Substitutions in an antibody Fv against a bacterial DUF4325 protein

The target is a bacterial DUF4325 domain-containing protein, possibly just one domain of it. Its site combines a helix, a neighbouring strand and the adjoining loops.

Target sequence: MTFFALKEFGSVLTGREYGKTIYGTLAEKLVHPAGLDFEGVESMGSSFGDEIVIPIARDQGNKIVVRNANQVITSCLMDIAEENQISIEIELRH

Starting Fv: VH: QVQLVESGGGVVQPGGSLRLSCAASGFEFNDDTLHWVRQVPGKGLEWVAIIYSKGLFFYYADSVQGRFTISRDNSKKTLFLRMNSLRAEDTAVYYCAKTDEDLNPFAYWGQGTLVTVSS VL: DIQMTQSPSTLSASVGDRVTITCRASQGNIDGFAWYQQKPGKAPKLLIYKASTLASGVPSRFSGSGSGTEFTLTITSLQPEDFATYYCQQSDLEITFGQGTKVEIK

Modelled complex:
Amino acid sequence: MTFFALKEFGSVLTGREYGKTIYGTLAEKLVHPAGLDFEGVESMGSSFGDEIVIPIARDQGNKIVVRNANQVITSCLMDIAEENQISIEIELRH
Amino acid sequence: QVQLVESGGGVVQPGGSLRLSCAASGFEFNDDTLHWVRQVPGKGLEWVAIIYSKGLFFYYADSVQGRFTISRDNSKKTLFLRMNSLRAEDTAVYYCAKTDEDLNPFAYWGQGTLVTVSS
Amino acid sequence: DIQMTQSPSTLSASVGDRVTITCRASQGNIDGFAWYQQKPGKAPKLLIYKASTLASGVPSRFSGSGSGTEFTLTITSLQPEDFATYYCQQSDLEITFGQGTKVEIK
Repeated sequence: MTFFALKEFGSVLTGREYGKTIYGTLAEKLVHPAGLDFEGVESMGSSFGDEIVIPIARDQGNKIVVRNANQVITSCLMDIAEENQISIEIELRH
Repeated sequence: QVQLVESGGGVVQPGGSLRLSCAASGFEFNDDTLHWVRQVPGKGLEWVAIIYSKGLFFYYADSVQGRFTISRDNSKKTLFLRMNSLRAEDTAVYYCAKTDEDLNPFAYWGQGTLVTVSS
Repeated sequence: DIQMTQSPSTLSASVGDRVTITCRASQGNIDGFAWYQQKPGKAPKLLIYKASTLASGVPSRFSGSGSGTEFTLTITSLQPEDFATYYCQQSDLEITFGQGTKVEIK
């Protein structure tokens, strides 16, 4: 499984259009199954998260693994999972 | 009356596998977050894993990450723990537990089921 | 990440004594702090949650207090049924228990 570091795009990740842009960048490099690494990310907006998490999960059986999510990020991910019927596993600090 | 009943414990060799079950009754199973907690006989408590009410959000303690899988079947009101690549340090009594409310930690516990990993 | 340190590890006391157990967290978590009692061969029993709220059916001789990183469980008049092991617990992403305090008869 390949993990993509989101800290490369900032510590505060918000905005749907920014999410679409970042997903476009990641899509060229995606090898499934893919995961996300939130080390160095302090917060994430639900619109940004939707545009990253949903399309990745849809291409790998509606599931995704994430690493290093703090409490704020984890809360956001839980909402995305339940609203979109996506299974999210969090790997606590690695 | 809330009731949690664990089963599936036993003796296995290192590297072996087991599946634990927790049968639940007396509450709205589909509304509750569920946990596994373990205790080496004569020692302290260690949290193992959590799964949220829809079974879509779950995570593990570092000590079991990658070896254990938590799941639930809400139609059967049953919580599961599949344990693979078992090690001697996994020898413990395994409890299923639930919270009473969001801020209540483990208000309800099962009786536990013993897992012994011995060569 | 969050470490829970209980003191003492073992405590010898007599019926009627006032007993205090301390738990220190490496980081603060006021809303998720709890205390449990466990007797041999039984599952833990919730005593205190939200640091100071008494769980249903727990005798009033038990009380919890604390803030920040330091929390206490107090038994104001120890009874024979109170000889047990006590655990503190914090709730963050990762749930962590203290190592336990065994309260023994003197």

All structures and binding effects described here are computed, not measured. H: and L: mark the binder's heavy and light chains, each numbered sequentially, and residues without a prefix belong to the target.

At the start, CDR-H2 lies along the target strand, with H:L56 and H:F58 making backbone hydrogen bonds to it, while H:F57 meets the helix. CDR-L3 reaches the region around Q71 and L92. Each design is built on the running best and compared with it.

1. How does binding shift, if at all, with L to N at position L:93? Prediction: It shifts sharply downward. The leucine, in CDR-L3, rests against N70, Q71, T74 and L92, whereas the asparagine variant cannot be placed reliably on the target. This short polar side chain may give up nonpolar contact without reaching hydrogen-bond partners that could compensate. The starting design remains the running best.

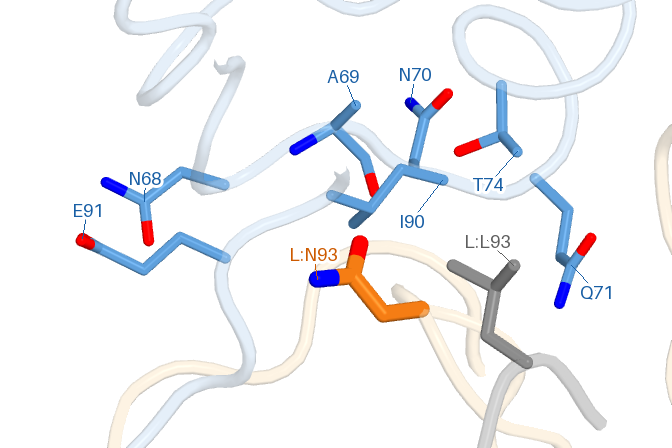
L to N at position L:93 near N70, Q71 and T74, with the old side chain gray, the new one orange and target residues blue. Throughout, dashed lines are the polar contacts of just the one model drawn; some don't hold up in repeat predictions, and the text doesn't count them.

2. Do L to F at position H:56 and D to E at position L:92 make the binder stick better? Prediction: Yes, binding improves. H:F56 keeps the leucine's contacts with Q85, I86 and S87 and its backbone bond to I88, and the larger ring also reaches A81 and E82. New hydrogen bonds link E82 to H:S53 and the backbone at H:54 and H:56. Either acid at L:92 only grazes Q71. Broader contact with the helix may explain the gain, though neither substitution is isolated. Both enter the running best.

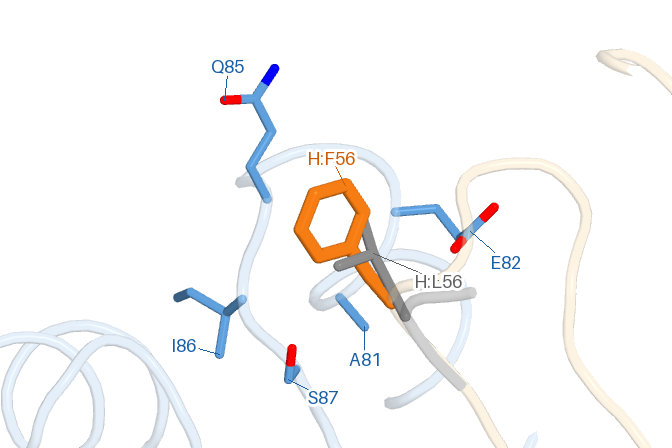
L to F at position H:56, with A81, E82, Q85, I86 and S87.

3. With Y to W at position H:52, S to G at H:53, F to L at H:58 and L to K at L:93, is binding tightened or loosened? Prediction: Greatly loosened. Beforehand, H:Y52 touches M78 and E82, H:S53 hydrogen-bonds to E82, H:F58 lies along the strand and L:L93 touches L92. No dependable pose emerges afterwards. Losing the serine hydroxyl or putting a charge among nonpolar contacts could hurt, but the causes cannot be separated. Design 2 stays the running best.

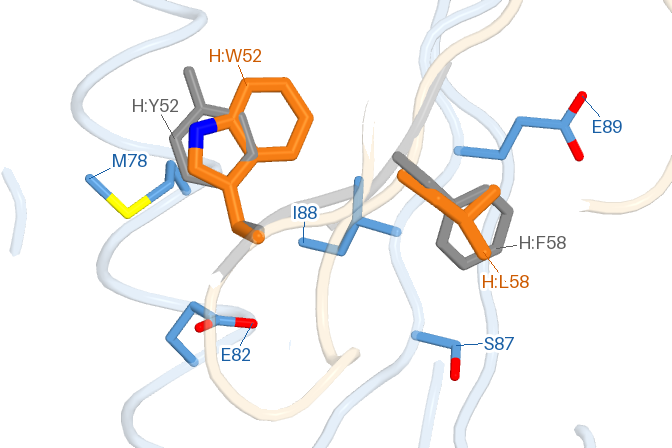
F to L at position H:58 and Y to W at H:52, laid onto the earlier pose beside M78, E82, S87, I88 and E89.

4. Which way does binding move with F to L at both positions H:56 and H:57? Prediction: It moves upward. H:L57 retains T74, L77, M78 and I90 but gives up A81 and I88, while H:F58 trades S87 for I88. H:56, a leucine again, lets go of E82 and S87, and the hydrogen bonds to E82 from H:S53 and H:K54 disappear. These losses do not explain a gain, although a flexible leucine may fit between helix and strand more comfortably than a ring. This becomes the running best.

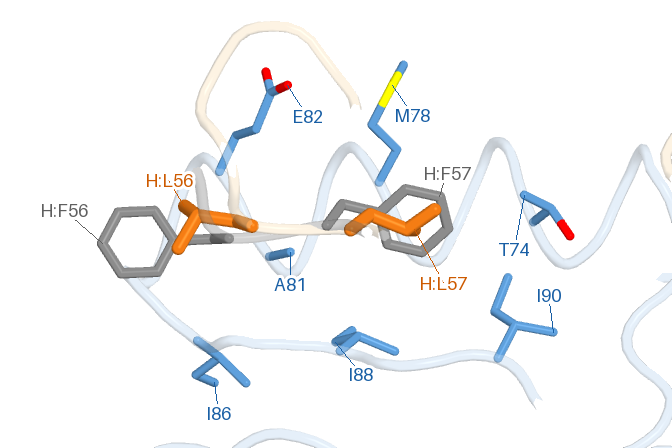
F to L at positions H:56 and H:57, with T74, M78, A81, E82, I88 and I90.

5. Is the binder's grip improved by L to H at position H:56 and T to S at position L:53? Prediction: No, it becomes much worse. H:L56 lies against A81, Q85 and I86, while L:T53, in CDR-L2, has no lasting contact with the target. The variant's placement is uncertain. A polar imidazole may suit this patch less well than leucine or phenylalanine, but an indirect effect of the serine is possible. Neither substitution is kept.

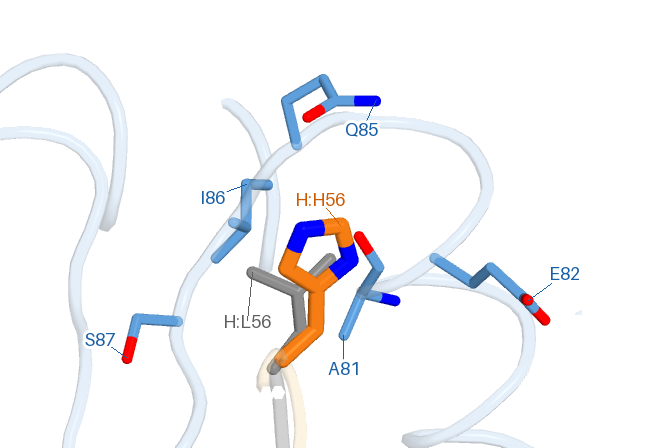
L to H at position H:56, with A81, E82, Q85, I86 and S87.

6. Do L to D at position H:57 and L to A at position L:93 tighten or loosen binding? Prediction: They loosen it greatly. H:L57 sits among T74, L77, M78 and I90, and L:L93 covers the patch beside L92. With both replaced, no trustworthy complex is modelled. Burying a carboxylate among nonpolar side chains is usually costly, and alanine is probably too small to cover its patch. Design 4 remains the running best.

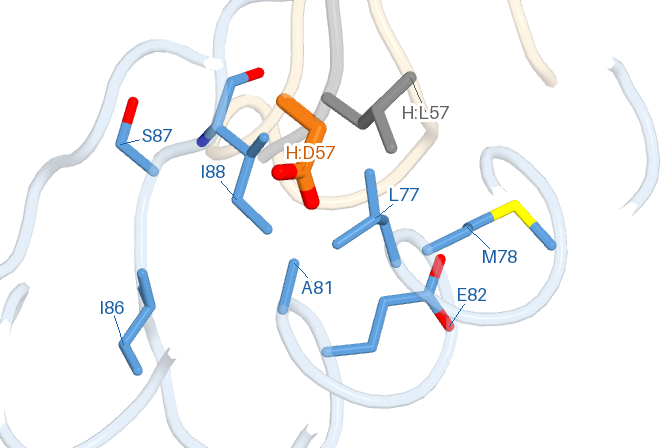
L to D at position H:57, laid onto the earlier pose near L77, M78, A81 and I88.

7. What happens to binding with Y to F at position H:59? Prediction: It falls steeply. Both rings, at the end of CDR-H2, contact I90 and L92, and nearby H:L57 merely exchanges L77 for I88. The contacts do not explain so large a drop. Since only the hydroxyl is removed, it may help position the ring or support the binder's own structure. The tyrosine stays.

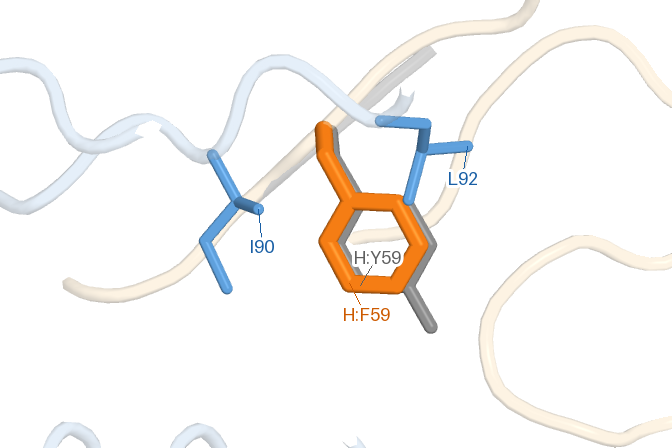
Y to F at position H:59, with I90 and L92.

8. Does F to W at position H:58 help the binder hold the target? Prediction: Yes, it improves binding. Tryptophan preserves the backbone hydrogen bonds to I88 and I90 and the contact with E89, and leans on S87 in place of I88. H:L57 picks up I88, while H:L56 loses I86. There is also a new hydrogen bond to E89, presumably from the indole NH, a donor that phenylalanine lacks and a plausible source of the gain. This is the new running best.

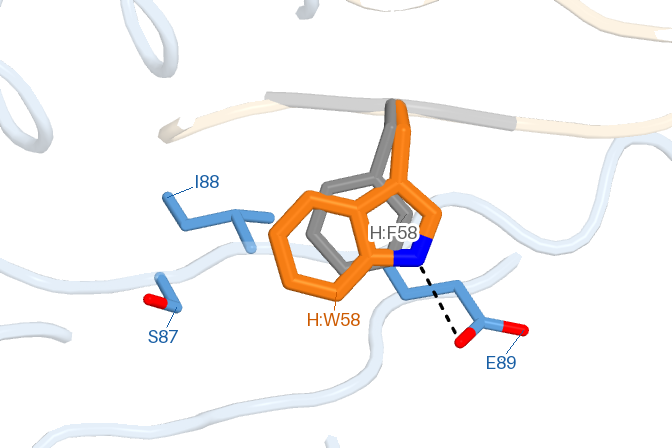
F to W at position H:58, with S87, I88 and E89.

9. With L to F at position H:56 and L to K at position L:93, is binding stronger or weaker? Prediction: Much weaker. In the running best, H:L56 meets A81, E82 and Q85, and L:L93 meets T74 and L92. The variant finds no convincing position. Because design 2 accommodates H:F56, the lysine's charge beside L92 is the likelier problem, although H:56 now has different neighbours. Both substitutions are dropped.

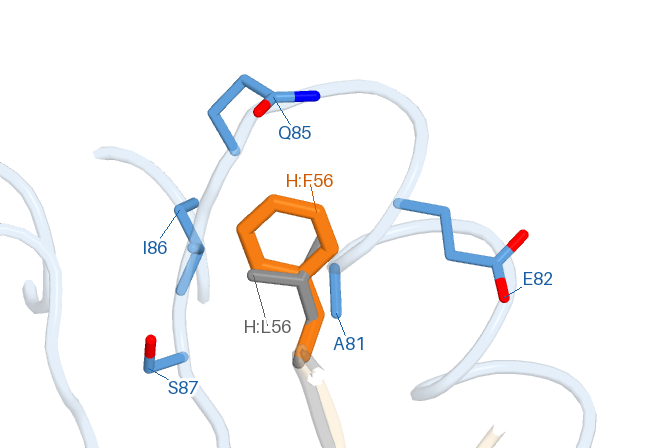
L to F at position H:56, beside A81, E82, Q85, I86 and S87.

10. How does binding respond to S to D at position H:53 and L to V at position H:56? Prediction: It drops sharply. H:S53 only brushes E82, and the aspartate makes no persistent contact. H:V56 keeps A81 and the backbone bond to I88 but loses E82 and Q85. The pose shifts, and H:L57 parts from I88. Valine may be too short, and E82 may repel the new acid. Design 8 remains the running best.

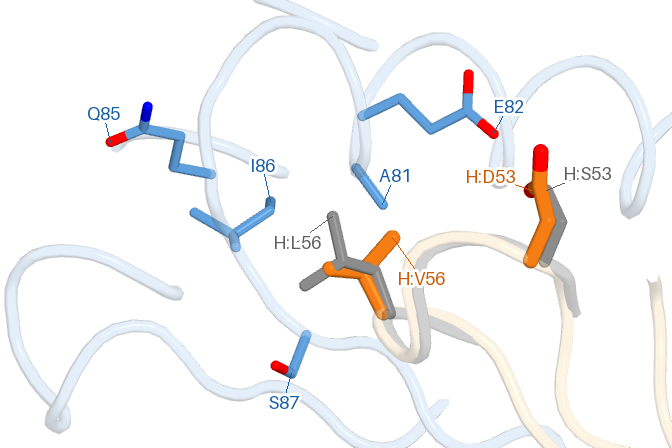
L to V at position H:56 and S to D at H:53, with A81, E82, Q85, I86 and S87.

11. Does the binder stick better with L to I at position H:56, L to T at H:57, W to Y at H:58 and E to D at L:94? Prediction: No, binding is far worse. The original CDR-H2 residues bridge helix and strand, and L:E94 touches L92. The new arrangement cannot be modelled with confidence. Beta-branched side chains may sit awkwardly in the loop, threonine offers L77 and M78 less nonpolar surface, and tyrosine lacks the indole NH. No single cause is identifiable, and none of these is retained.

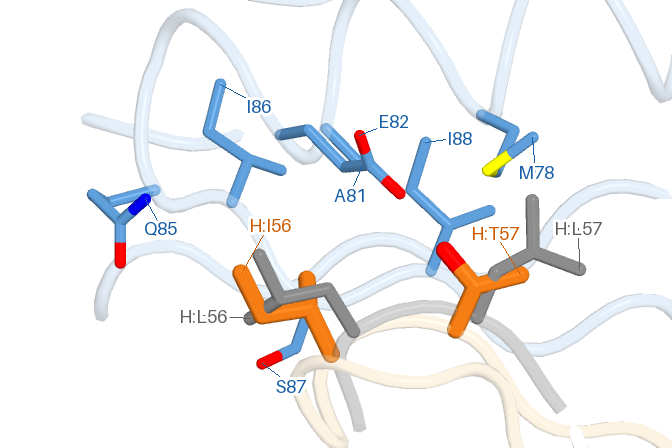
L to I at position H:56 and L to T at H:57, laid onto the earlier pose near M78, A81, E82, Q85 and I88.

12. Is binding tightened or loosened by S to D at position H:53 with L to T at position L:93? Prediction: Loosened considerably. Where H:S53 skims E82, H:D53 brings a like charge close to it. L:T93 keeps the leucine's contact with L92 and hydrogen-bonds to the Q71 backbone, but loses T74. Repulsion and reduced coverage may together outweigh the new bond. The running best is unchanged.

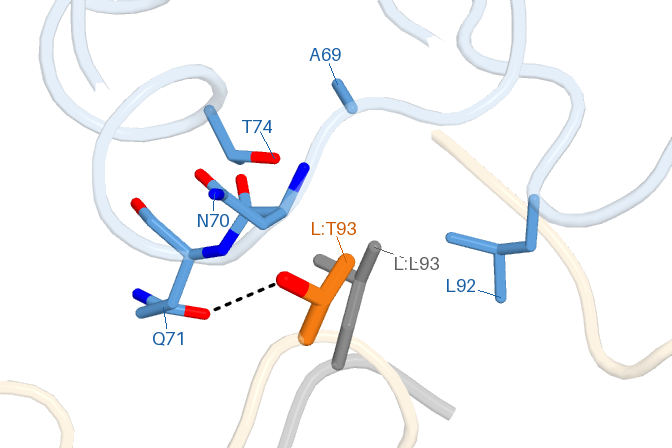
L to T at position L:93, with A69, N70, Q71, T74 and L92.

13. How does binding shift with Y to F at position H:59 and S to R at position L:91? Prediction: It shifts far downward. H:Y59 lies against I90 and L92, and L:S91, in CDR-L3, scarcely reaches Q71. No reliable pose results from replacing them. The phenylalanine alone is predicted to be harmful in design 7, so the bulky arginine's share is unclear. Neither is carried forward.

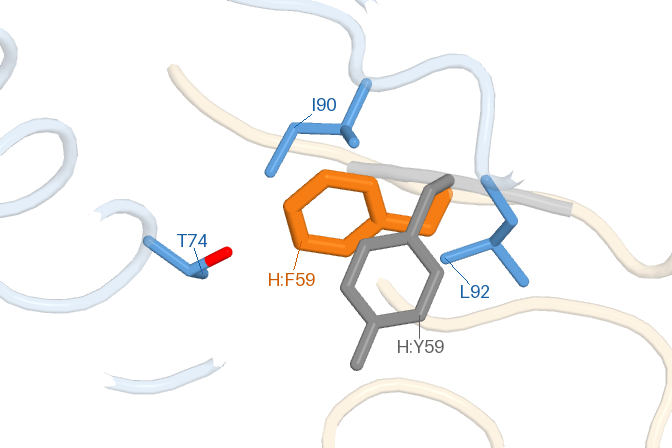
Y to F at position H:59, laid onto the earlier pose with T74, I90 and L92.

14. Do Y to L at position H:52 and S to R at position L:91 improve binding? Prediction: No, they make it much worse. H:Y52 rests on M78 and L:S91 is at the edge of Q71, but the variant has no well-defined placement. An aromatic face often suits methionine, and arginine may crowd the space a serine occupies, so either substitution could be responsible. Design 8 stays the running best.

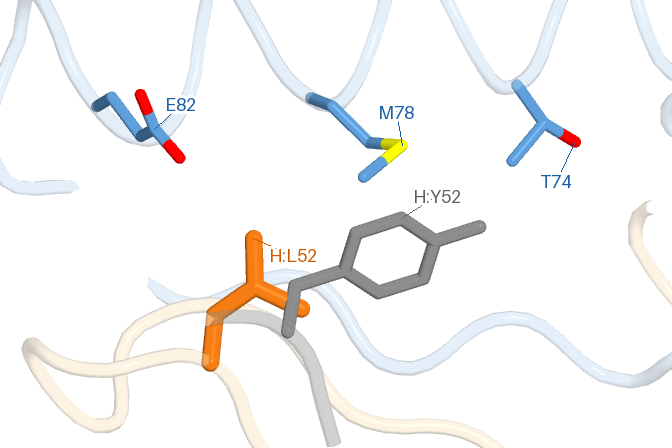
Y to L at position H:52, with T74, M78 and E82.

15. With P to A at position H:105, A to D at H:107, E to D at L:92 and L to Q at L:93, is binding tightened or loosened? Prediction: Tightened. Where leucine touches T74 and L92, L:Q93 keeps L92, meets N70 and hydrogen-bonds to T74 and the backbone of A69 and Q71. Its own backbone also bonds to Q71. Glutamine may have the reach that asparagine and threonine lack, without lysine's charge. L:92 still only grazes Q71, and the CDR-H3 positions H:105 and H:107 make no steady contact before or after, though indirect contributions cannot be excluded. All four enter the running best.

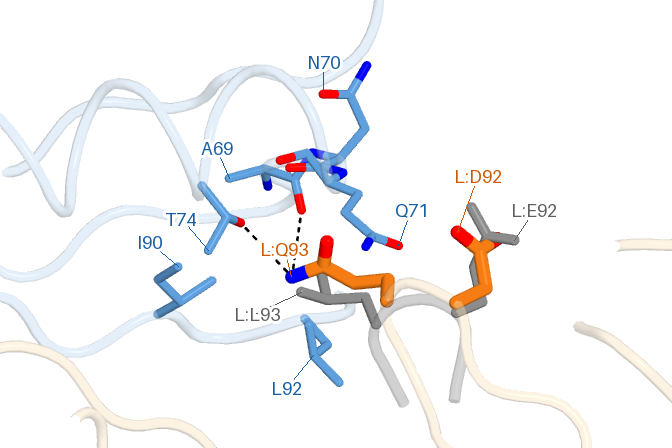
L to Q at position L:93 and E to D at L:92, with A69, N70, Q71, T74, I90 and L92.

Design 15 is the overall best, with a confidently modelled interface and far better predicted binding than the start. It differs from the starting Fv by H:L57, H:W58, H:A105, H:D107 and L:Q93.

Final Fv: VH: QVQLVESGGGVVQPGGSLRLSCAASGFEFNDDTLHWVRQVPGKGLEWVAIIYSKGLLWYYADSVQGRFTISRDNSKKTLFLRMNSLRAEDTAVYYCAKTDEDLNAFDYWGQGTLVTVSS VL: DIQMTQSPSTLSASVGDRVTITCRASQGNIDGFAWYQQKPGKAPKLLIYKASTLASGVPSRFSGSGSGTEFTLTITSLQPEDFATYYCQQSDQEITFGQGTKVEIK

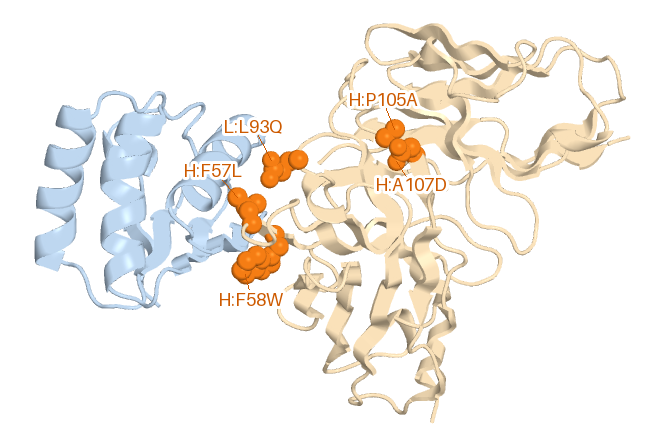
The final complex, with the target pale blue, the binder pale orange and side chains that differ from the start as orange spheres.

For this target, the predictions favor a CDR-H2 that pairs with the strand through backbone hydrogen bonds from H:56 and H:58 to I88 and I90. They favor leucine at H:56 beside A81, E82 and Q85, and leucine at H:57 against L77, M78, I88 and I90. Tryptophan at H:58 offers both a broad ring and a hydrogen bond to E89. The best design keeps tyrosine at H:52 against M78 and at H:59 against I90 and L92. At L:93, the predictions favor a side chain that is uncharged and long enough to reach both T74 and L92: leucine, or glutamine with its added hydrogen bonds. Around the edge of the final model, H:W47 and L:E94 also touch L92, H:Q65 bonds to E89, and H:D62, L:D1 and L:E94 form salt bridges with R93.

The clearest things to avoid are asparagine at L:93 and phenylalanine at H:59, each predicted to be very damaging alone. Other warnings come only from combined substitutions and are less certain: an acid at H:53 near E82, polar or beta-branched residues at H:56 and H:57, replacing the tyrosine at H:52, arginine at L:91, and lysine or a small side chain at L:93.